# Substitutions in a minibinder against an Apple domain-containing protein

The target is an Apple domain-containing protein from *Adineta steineri*, possibly a single domain of it. Its site combines helices bearing aromatic and aliphatic side chains with neighbouring loops. The binder is a 90-residue miniprotein. All structures and binding outcomes here are predicted by computation; none is measured.

Target sequence: MLIVNLLYFLDNQWICSNMIVLQEKDMLGSDMANRRSTTYTECCSFCLSTPGCSGFVWGWPNNTYPLHQSRCYLKNGFVIPNSAARFTSAHF

Starting binder: SEKALRKAVRKAALRLIKLAKKASKKLSKKIRRLIKSKTNIMKKFAKAKGKGPVRVGKMKYPAERRKMIMKEMLKRANGAIKALEALANQ

Modelled complex:
């Protein structure tokens, strides 16, 4: 549908579209930076604006680990994703 | 080439602005505002040359990311152009 194409253009998640986004996956290691992020799309912006970033892990706001709640961890290498509740991971 | 991509992104942004004006009676004020915002970002990328970052709000996108970002912008913009052309011709 043609209206879907307009909404796709206006979508704020375009920042993530060059990444493979995996729900409920973690990636352990290769951390280079982290900061608080209320959405995983903020992680996409953080990664794209950080030289050397190859991906990220984002802890959901209701993550069972308080230290990971609403926090984005940028990766500078590829790590094989593993299943983990209440994390979102992404990589190029 | 990045030069060709910058040209295409600029042309797409200008076309979107023109079509949004032509279809304005069929678009909400909010949607027209969003189109303007997105096309302004596209124009910033199309103007970027050299090794410096592209500034978008608080974010600075490294030069190494420019080509990848512009390809995605162009892909989405081309779909939006088709949608706005159809809307403007109703």
């Amino acid at each position: 549908m043609l209206i879907v194409n307009l909404l796709y253009f206006l979508d704020n998640q375009w920042i993530c579209s060059n990444m493979i986004v995996l729900q409920e996956k973690d990636m352990l290691g290769s951390d280079m930076a982290n900061r608080r992020s209320t959405t995983y799309t903020e992680c996409c912006s953080f990664c794209l604006s950080t030289p050397g970033c190859s991906g990220f892990v984002w802890g959901w706001p209701n993550n069972t680990y308080p230290l990971h709640q609403s926090r984005c961890y940028l990766k500078n290498g590829f790590v094989i994703p593993n299943s983990a509740a209440r994390f979102t991971s992404a990589h190029f | 080439s990045e030069k060709a991509l910058r040209k295409a992104v600029r042309k797409a942004a200008l076309r979107l602005i023109k079509l949004a004006k032509k279809a304005s009676k069929k678009l909400s004020k909010k949607i027209r505002r969003l189109i303007k915002s997105k096309t302004n970002i596209m124009k910033k990328f199309a103007k970027a040359k050299g090794k410096g970052p592209v500034r978008v709000g608080k974010m600075k996108y490294p030069a190494e990311r420019r080509k990848m970002i512009m390809k995605e912008m162009l892909k989405r913009a081309n779909g939006a152009i088709k949608a706005l052309e159809a809307l403007a011709n109703q």

Initially, binder helix 2 lies against target Leu6, Phe9 and Leu10, while strand 2 and the following loop meet the region around target Ser49. Binder helix 3 spans both patches and covers target Trp14. Each candidate is made from, and compared with, the best design so far, called the parent.

## Lys38 to Leu and Ala77 to Asn

With Lys38 to Leu and Ala77 to Asn, the candidate is predicted to bind worse. In the parent, Lys38 rests on target Phe9 and Leu10 and hydrogen-bonds to the Asp11 backbone, while binder Ala77 also meets Phe9. The new pose is uncertain, but leucine cannot donate that bond, and asparagine may be too polar beside the ring.

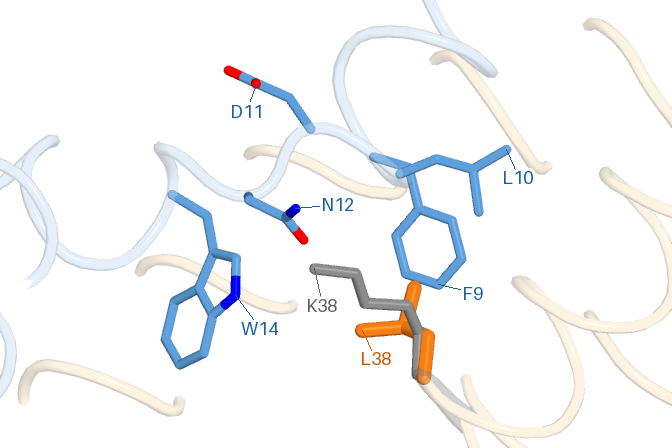
Lys38 to Leu overlaid on the parent's pose near target Phe9, Leu10 and Asp11, with the old side chain gray, the new one orange and target residues blue. Here and below, any dashes link polar atoms that lie close in one sampled model; a bond that most other predictions lack is treated as absent in the text.

## Pro62 to Lys and Arg76 to Gln

Computed binding goes down sharply with Pro62 to Lys and Arg76 to Gln. The parent's loop residue Pro62 touches target Ser49 and Pro51. Its Arg76 lies against target Tyr8, Phe9 and Trp14, bonds to the Tyr8 backbone and forms a salt bridge with Asp11. No reliable pose emerges; losing arginine's reach and charge, proline's rigidity, or both could be responsible.

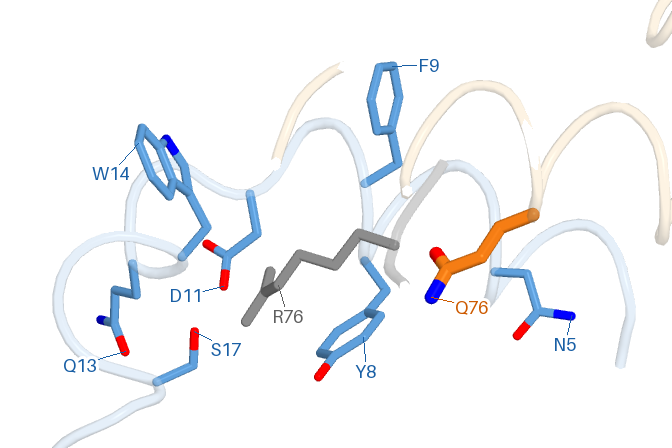
Arg76 to Gln overlaid on the parent's pose, near target Tyr8, Phe9, Asp11 and Trp14.

## Leu34 to Val and Met59 to Gln

Combining Leu34 to Val with Met59 to Gln is expected to hurt. Binder Leu34 originally contacts target Leu10, and binder Met59 contacts target Ser45. The replacements cannot be placed with confidence, although shorter valine and more polar glutamine might each loosen this packing.

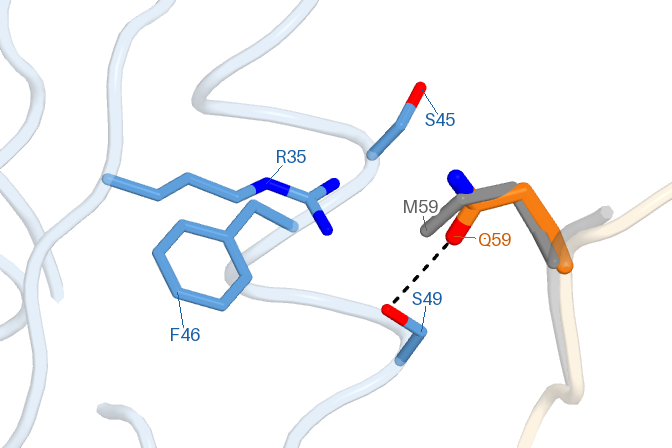
Met59 to Gln beside target Ser45, Phe46 and Ser49.

## Leu34 to Arg and Lys38 to Arg

The modelled interface improves with Leu34 to Arg and Lys38 to Arg, and this candidate becomes the parent. On helix 2, Arg34 keeps the contact with target Leu10 and adds a hydrogen bond to its backbone. Arg38 trades lysine's bond to target Asp11 for bonds to Asn12 and the Phe9 and Leu10 backbone, and extends its packing to Trp14. Binder Ile35 also gains contact with target Leu10.

Arginine plausibly suits this end of the target helix because its stem covers hydrophobic groups while its tip reaches backbone carbonyls. The share owed to each substitution is unresolved.

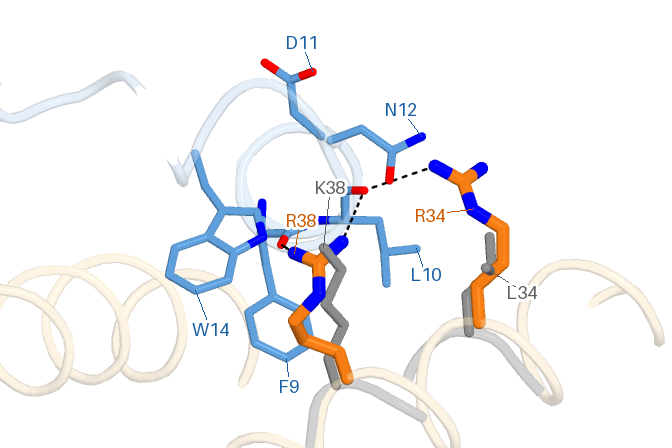
Leu34 to Arg and Lys38 to Arg with target Phe9, Leu10, Asn12 and Trp14.

## Ile35 to Phe and Pro62 to Glu

The candidate carrying Ile35 to Phe and Pro62 to Glu comes out far behind in the prediction. The parent's Ile35 sits against target Leu6 and Leu10, and its Pro62 against target Ser49 and Pro51. With no dependable new pose, crowding by phenylalanine and a looser, charged loop are only possible explanations.

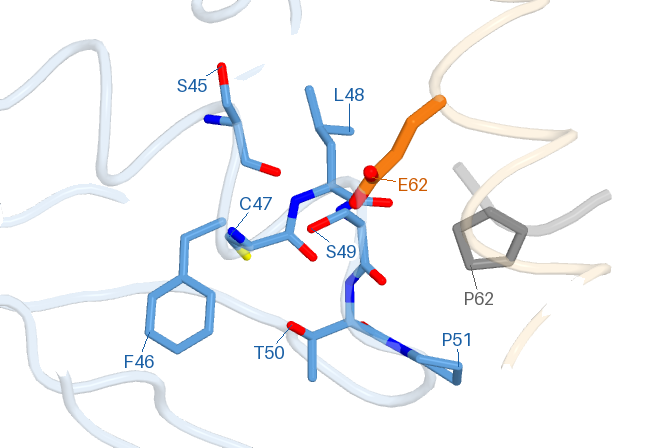
Pro62 to Glu superimposed on the parent's pose, near target Ser49, Thr50 and Pro51.

## Ile31 to Trp and Ala86 to Thr

With Ile31 to Trp and Ala86 to Thr, the modelled interface deteriorates. On helix 2, Trp31 broadens a contact with target Leu10 to include Ile3, Leu6 and Leu7, and binder Leu84 picks up target Leu6. However, Thr86 loses alanine's contact with target Leu2, binder Arg34 loses its backbone bond, and binder Ile35 leaves target Leu6. The added bulk may disturb more than it contributes, or threonine may fit poorly.

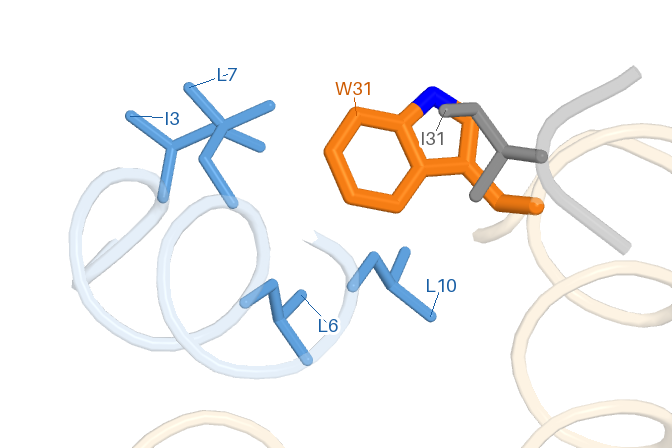
Ile31 to Trp among target Ile3, Leu6, Leu7 and Leu10.

## Lys60 to Tyr and Ala80 to Ile

Lys60 to Tyr with Ala80 to Ile is predicted to bind far worse. The parent's Lys60 only grazes target Ser49, whereas its Ala80, on helix 3, sits against target Leu6 and Phe9. The candidate's placement is unreliable, but branched isoleucine could hold the helices apart. An effect of tyrosine cannot be excluded.

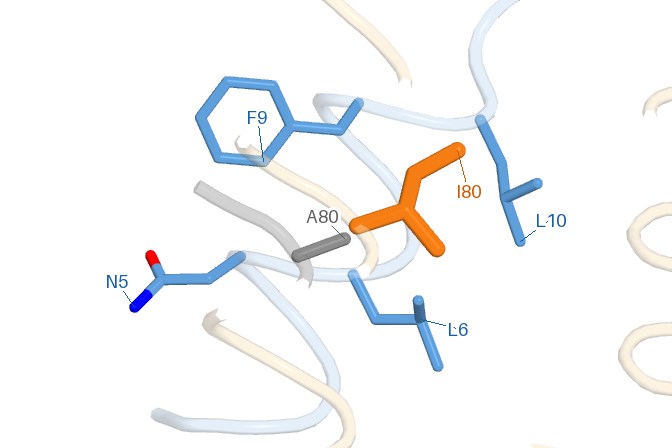
Ala80 to Ile beside target Asn5, Leu6, Phe9 and Leu10.

## Arg38 to Lys and Lys60 to Thr

Computed binding goes down with Arg38 to Lys and Lys60 to Thr. Lys38 bonds to the backbone of target Phe9, Leu10 and Asp11, but lacks arginine's packing against Leu10 and Trp14 and its bond to Asn12. Binder Ile35 loses target Leu10, although binder Arg76 gains a salt bridge to target Asp11. Thr60, like lysine, merely brushes target Ser49, so thinner packing around binder position 38 seems the likelier cause.

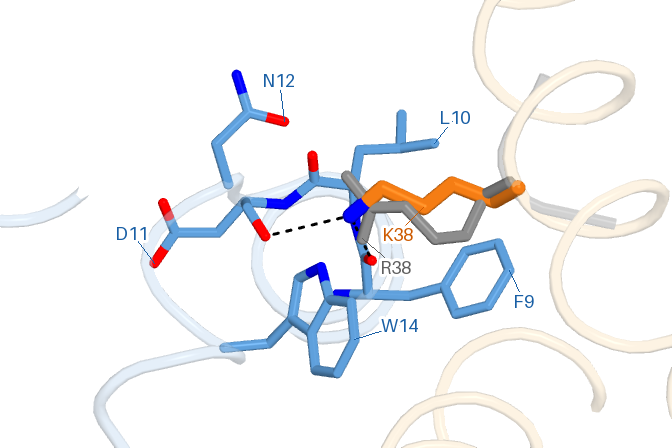
Arg38 to Lys with target Phe9, Leu10, Asp11 and Trp14.

## Ile35 to Val and Ile69 to Glu

Together, Ile35 to Val and Ile69 to Glu are expected to hurt greatly. In the parent, Ile35 covers target Leu6 and Leu10, and Ile69 on helix 3 meets target Trp14. The new contacts are uncertain. Valine offers less hydrophobic surface, and glutamate could be costly to bury against the tryptophan ring.

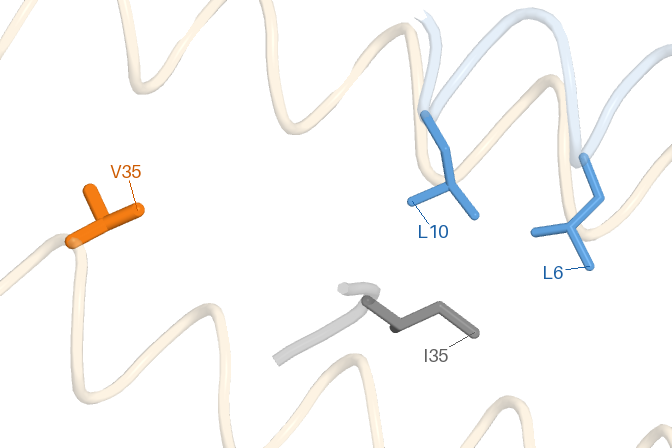
Ile35 to Val overlaid on the parent's pose, beside target Leu6 and Leu10.

## Arg38 to Val and Ile69 to Val

The modelled interface deteriorates severely with Arg38 to Val and Ile69 to Val. Both original residues touch target Trp14, and Arg38 also bonds to target Phe9, Leu10 and Asn12. No trustworthy pose results, but valine has no side-chain donor, and shortening both residues may uncover the tryptophan.

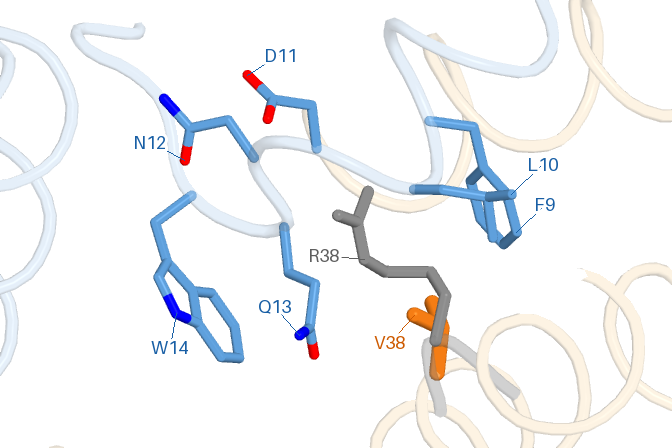
Arg38 to Val near target Phe9, Leu10, Asn12 and Trp14.

## Lys30 to Ser and Lys60 to Thr

The candidate with Lys30 to Ser and Lys60 to Thr comes out ahead in the prediction, and both substitutions carry forward. Binder position 30, on helix 2, has no stable target contact before or after, and position 60 still only skims target Ser49. The contacts do not explain the gain. Since Thr60 is acceptable here, its earlier setback alongside Arg38 to Lys more probably reflects the lost arginine.

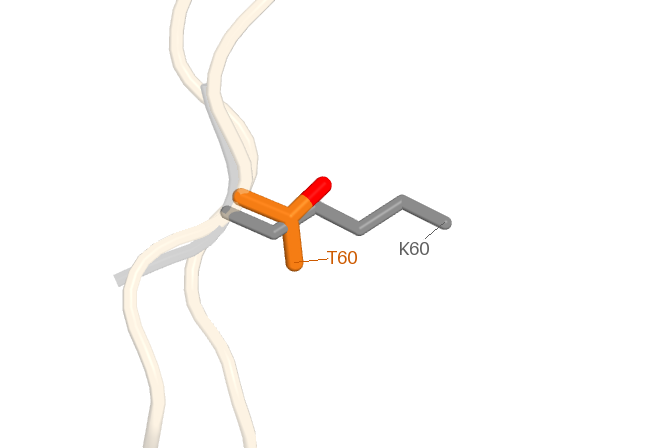
Lys60 to Thr, with no target residue near enough to draw.

## Tyr61 to Phe and Met73 to Arg

With Tyr61 to Phe and Met73 to Arg, computed binding drops steeply. The parent's Tyr61, on strand 2, contacts target Ile15, Leu48 and Ser49, while its Met73 lies against target Trp14. The new arrangement is unresolved. Charged arginine may fit poorly in methionine's place, though the missing tyrosine hydroxyl could also matter.

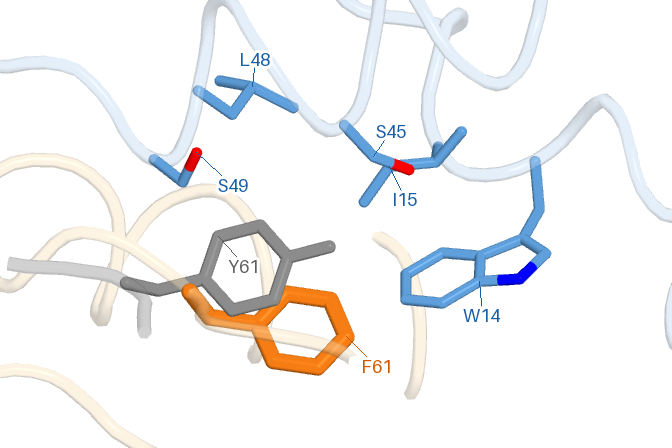
Tyr61 to Phe superimposed on the parent's pose, near target Ile15, Leu48 and Ser49.

## Arg38 to Lys and Met59 to Arg

Arg38 to Lys with Met59 to Arg falls far behind in the prediction. In the parent, Arg38 engages target Phe9, Leu10 and Trp14, and binder Met59 rests on target Ser45 and Ser49. Neither replacement is confidently located. The decline exceeds that of the earlier Arg38 to Lys candidate, suggesting an added cost from Arg59, although the backgrounds differ.

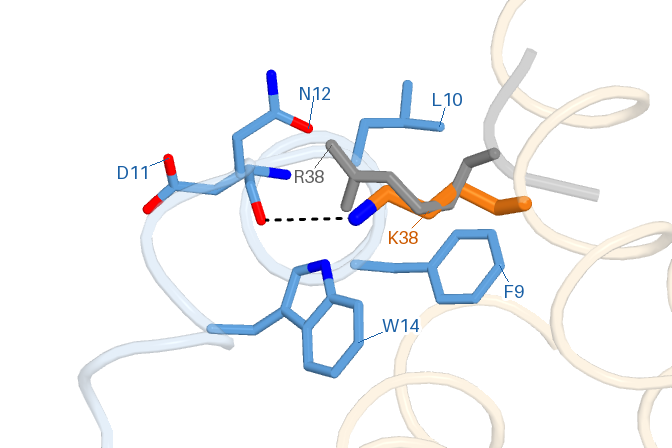
Arg38 to Lys beside target Phe9, Leu10, Asn12 and Trp14.

## Arg34 to Lys and Arg76 to Leu

After Arg34 to Lys and Arg76 to Leu, the candidate is predicted to bind much worse. The parent's Arg34 touches target Leu10 and bonds to its backbone. Its Arg76 bonds to target Tyr8 and Ser17 while lying against Tyr8, Phe9 and Trp14. The new pose is doubtful, but leucine cannot supply those bonds, and lysine may imitate arginine imperfectly.

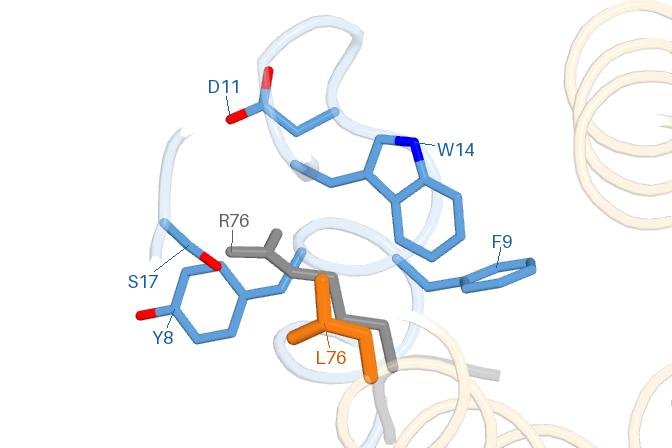
Arg76 to Leu among target Tyr8, Phe9, Trp14 and Ser17.

## Ser37 to Thr and Glu72 to Pro

Computed binding goes up with Ser37 to Thr and Glu72 to Pro, making this candidate the parent. Binder position 37 has no persistent target contact in either form. Pro72 stays against target Ser17 but gives up glutamate's hydrogen bond, while binder Met68 gains a backbone bond to target Asn18 and contact with Leu48. Binder Tyr61 loses target Ile15, and binder Arg76 loses bonds to the side chains of target Tyr8 and Ser17.

Proline often bends a helix and might reseat helix 3 favourably, but its effect is not separated from threonine's.

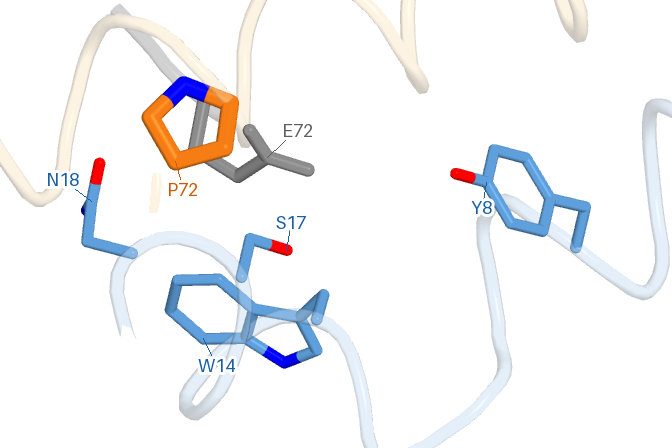
Glu72 to Pro near target Trp14, Ser17 and Asn18.

## Arg38 to Thr and Pro72 to Gln

Pairing Arg38 to Thr with Pro72 to Gln is expected to hurt severely. Thr38 still touches target Phe9 and Leu10 but loses their backbone bonds and the Trp14 contact. Gln72 adds packing against target Trp14 and Asn18 and a bond to Asn18, and binder Arg34 gains a salt bridge to target Asp11. Meanwhile, binder Leu16, Ile35 and Tyr61 lose target Phe9, Leu6 and Ser45, respectively. The new interactions apparently cannot offset these losses, and the parent stands.

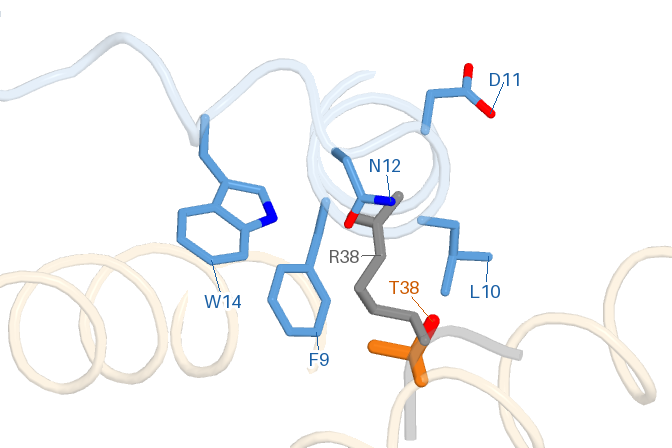
Arg38 to Thr with target Phe9, Leu10, Asp11 and Trp14.

## The resulting design

The best design carries Lys30 to Ser, Leu34 to Arg, Ser37 to Thr, Lys38 to Arg, Lys60 to Thr and Glu72 to Pro. It is predicted to bind far better than the starting binder, with a confidently modelled interface.

Final binder: SEKALRKAVRKAALRLIKLAKKASKKLSKSIRRRIKTRTNIMKKFAKAKGKGPVRVGKMTYPAERRKMIMKPMLKRANGAIKALEALANQ

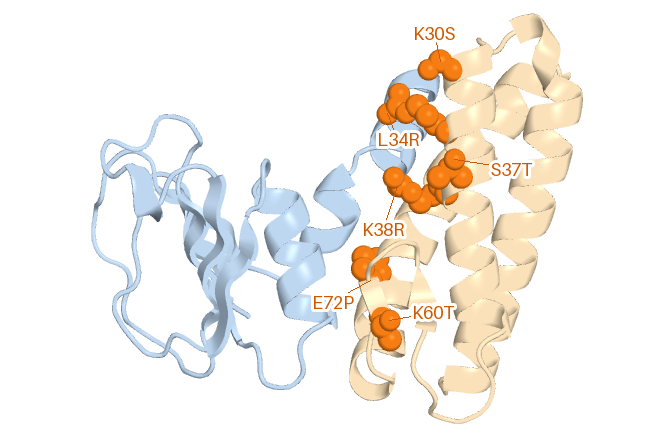
The whole final complex, with the target pale blue, the binder pale orange and side chains that differ from the start as orange spheres.

## What the predictions favor

The predictions favor hydrophobic cover over target Leu6, Phe9, Leu10 and Trp14, bordered by arginines that reach the target backbone. Binder Arg38 has the strongest support: it bonds to target Phe9 and Leu10 while touching Trp14, and every candidate replacing it falls behind. Binder Arg76 similarly combines aromatic packing with a bond to target Tyr8. Binder Arg34 ends up simply packing against target Leu10, while binder Arg65, never varied, bonds to the backbone of target Leu48, Thr50 and Cys53.

Elsewhere on the binder, the favored pattern keeps hydrophobic Ile35, Ile69 and Met73, small alanines at 77 and 80, and Met59, Tyr61 and Pro62 around target Ser49. Binder Pro72 is accommodated beside target Ser17.

Because substitutions come in pairs, individual preferences remain inferences. On the binder, the predictions argue against shortening the arginines at 38 and 76, adding charge at 59, 62, 69 or 73, and adding bulk at 31, 35, 77 or 80.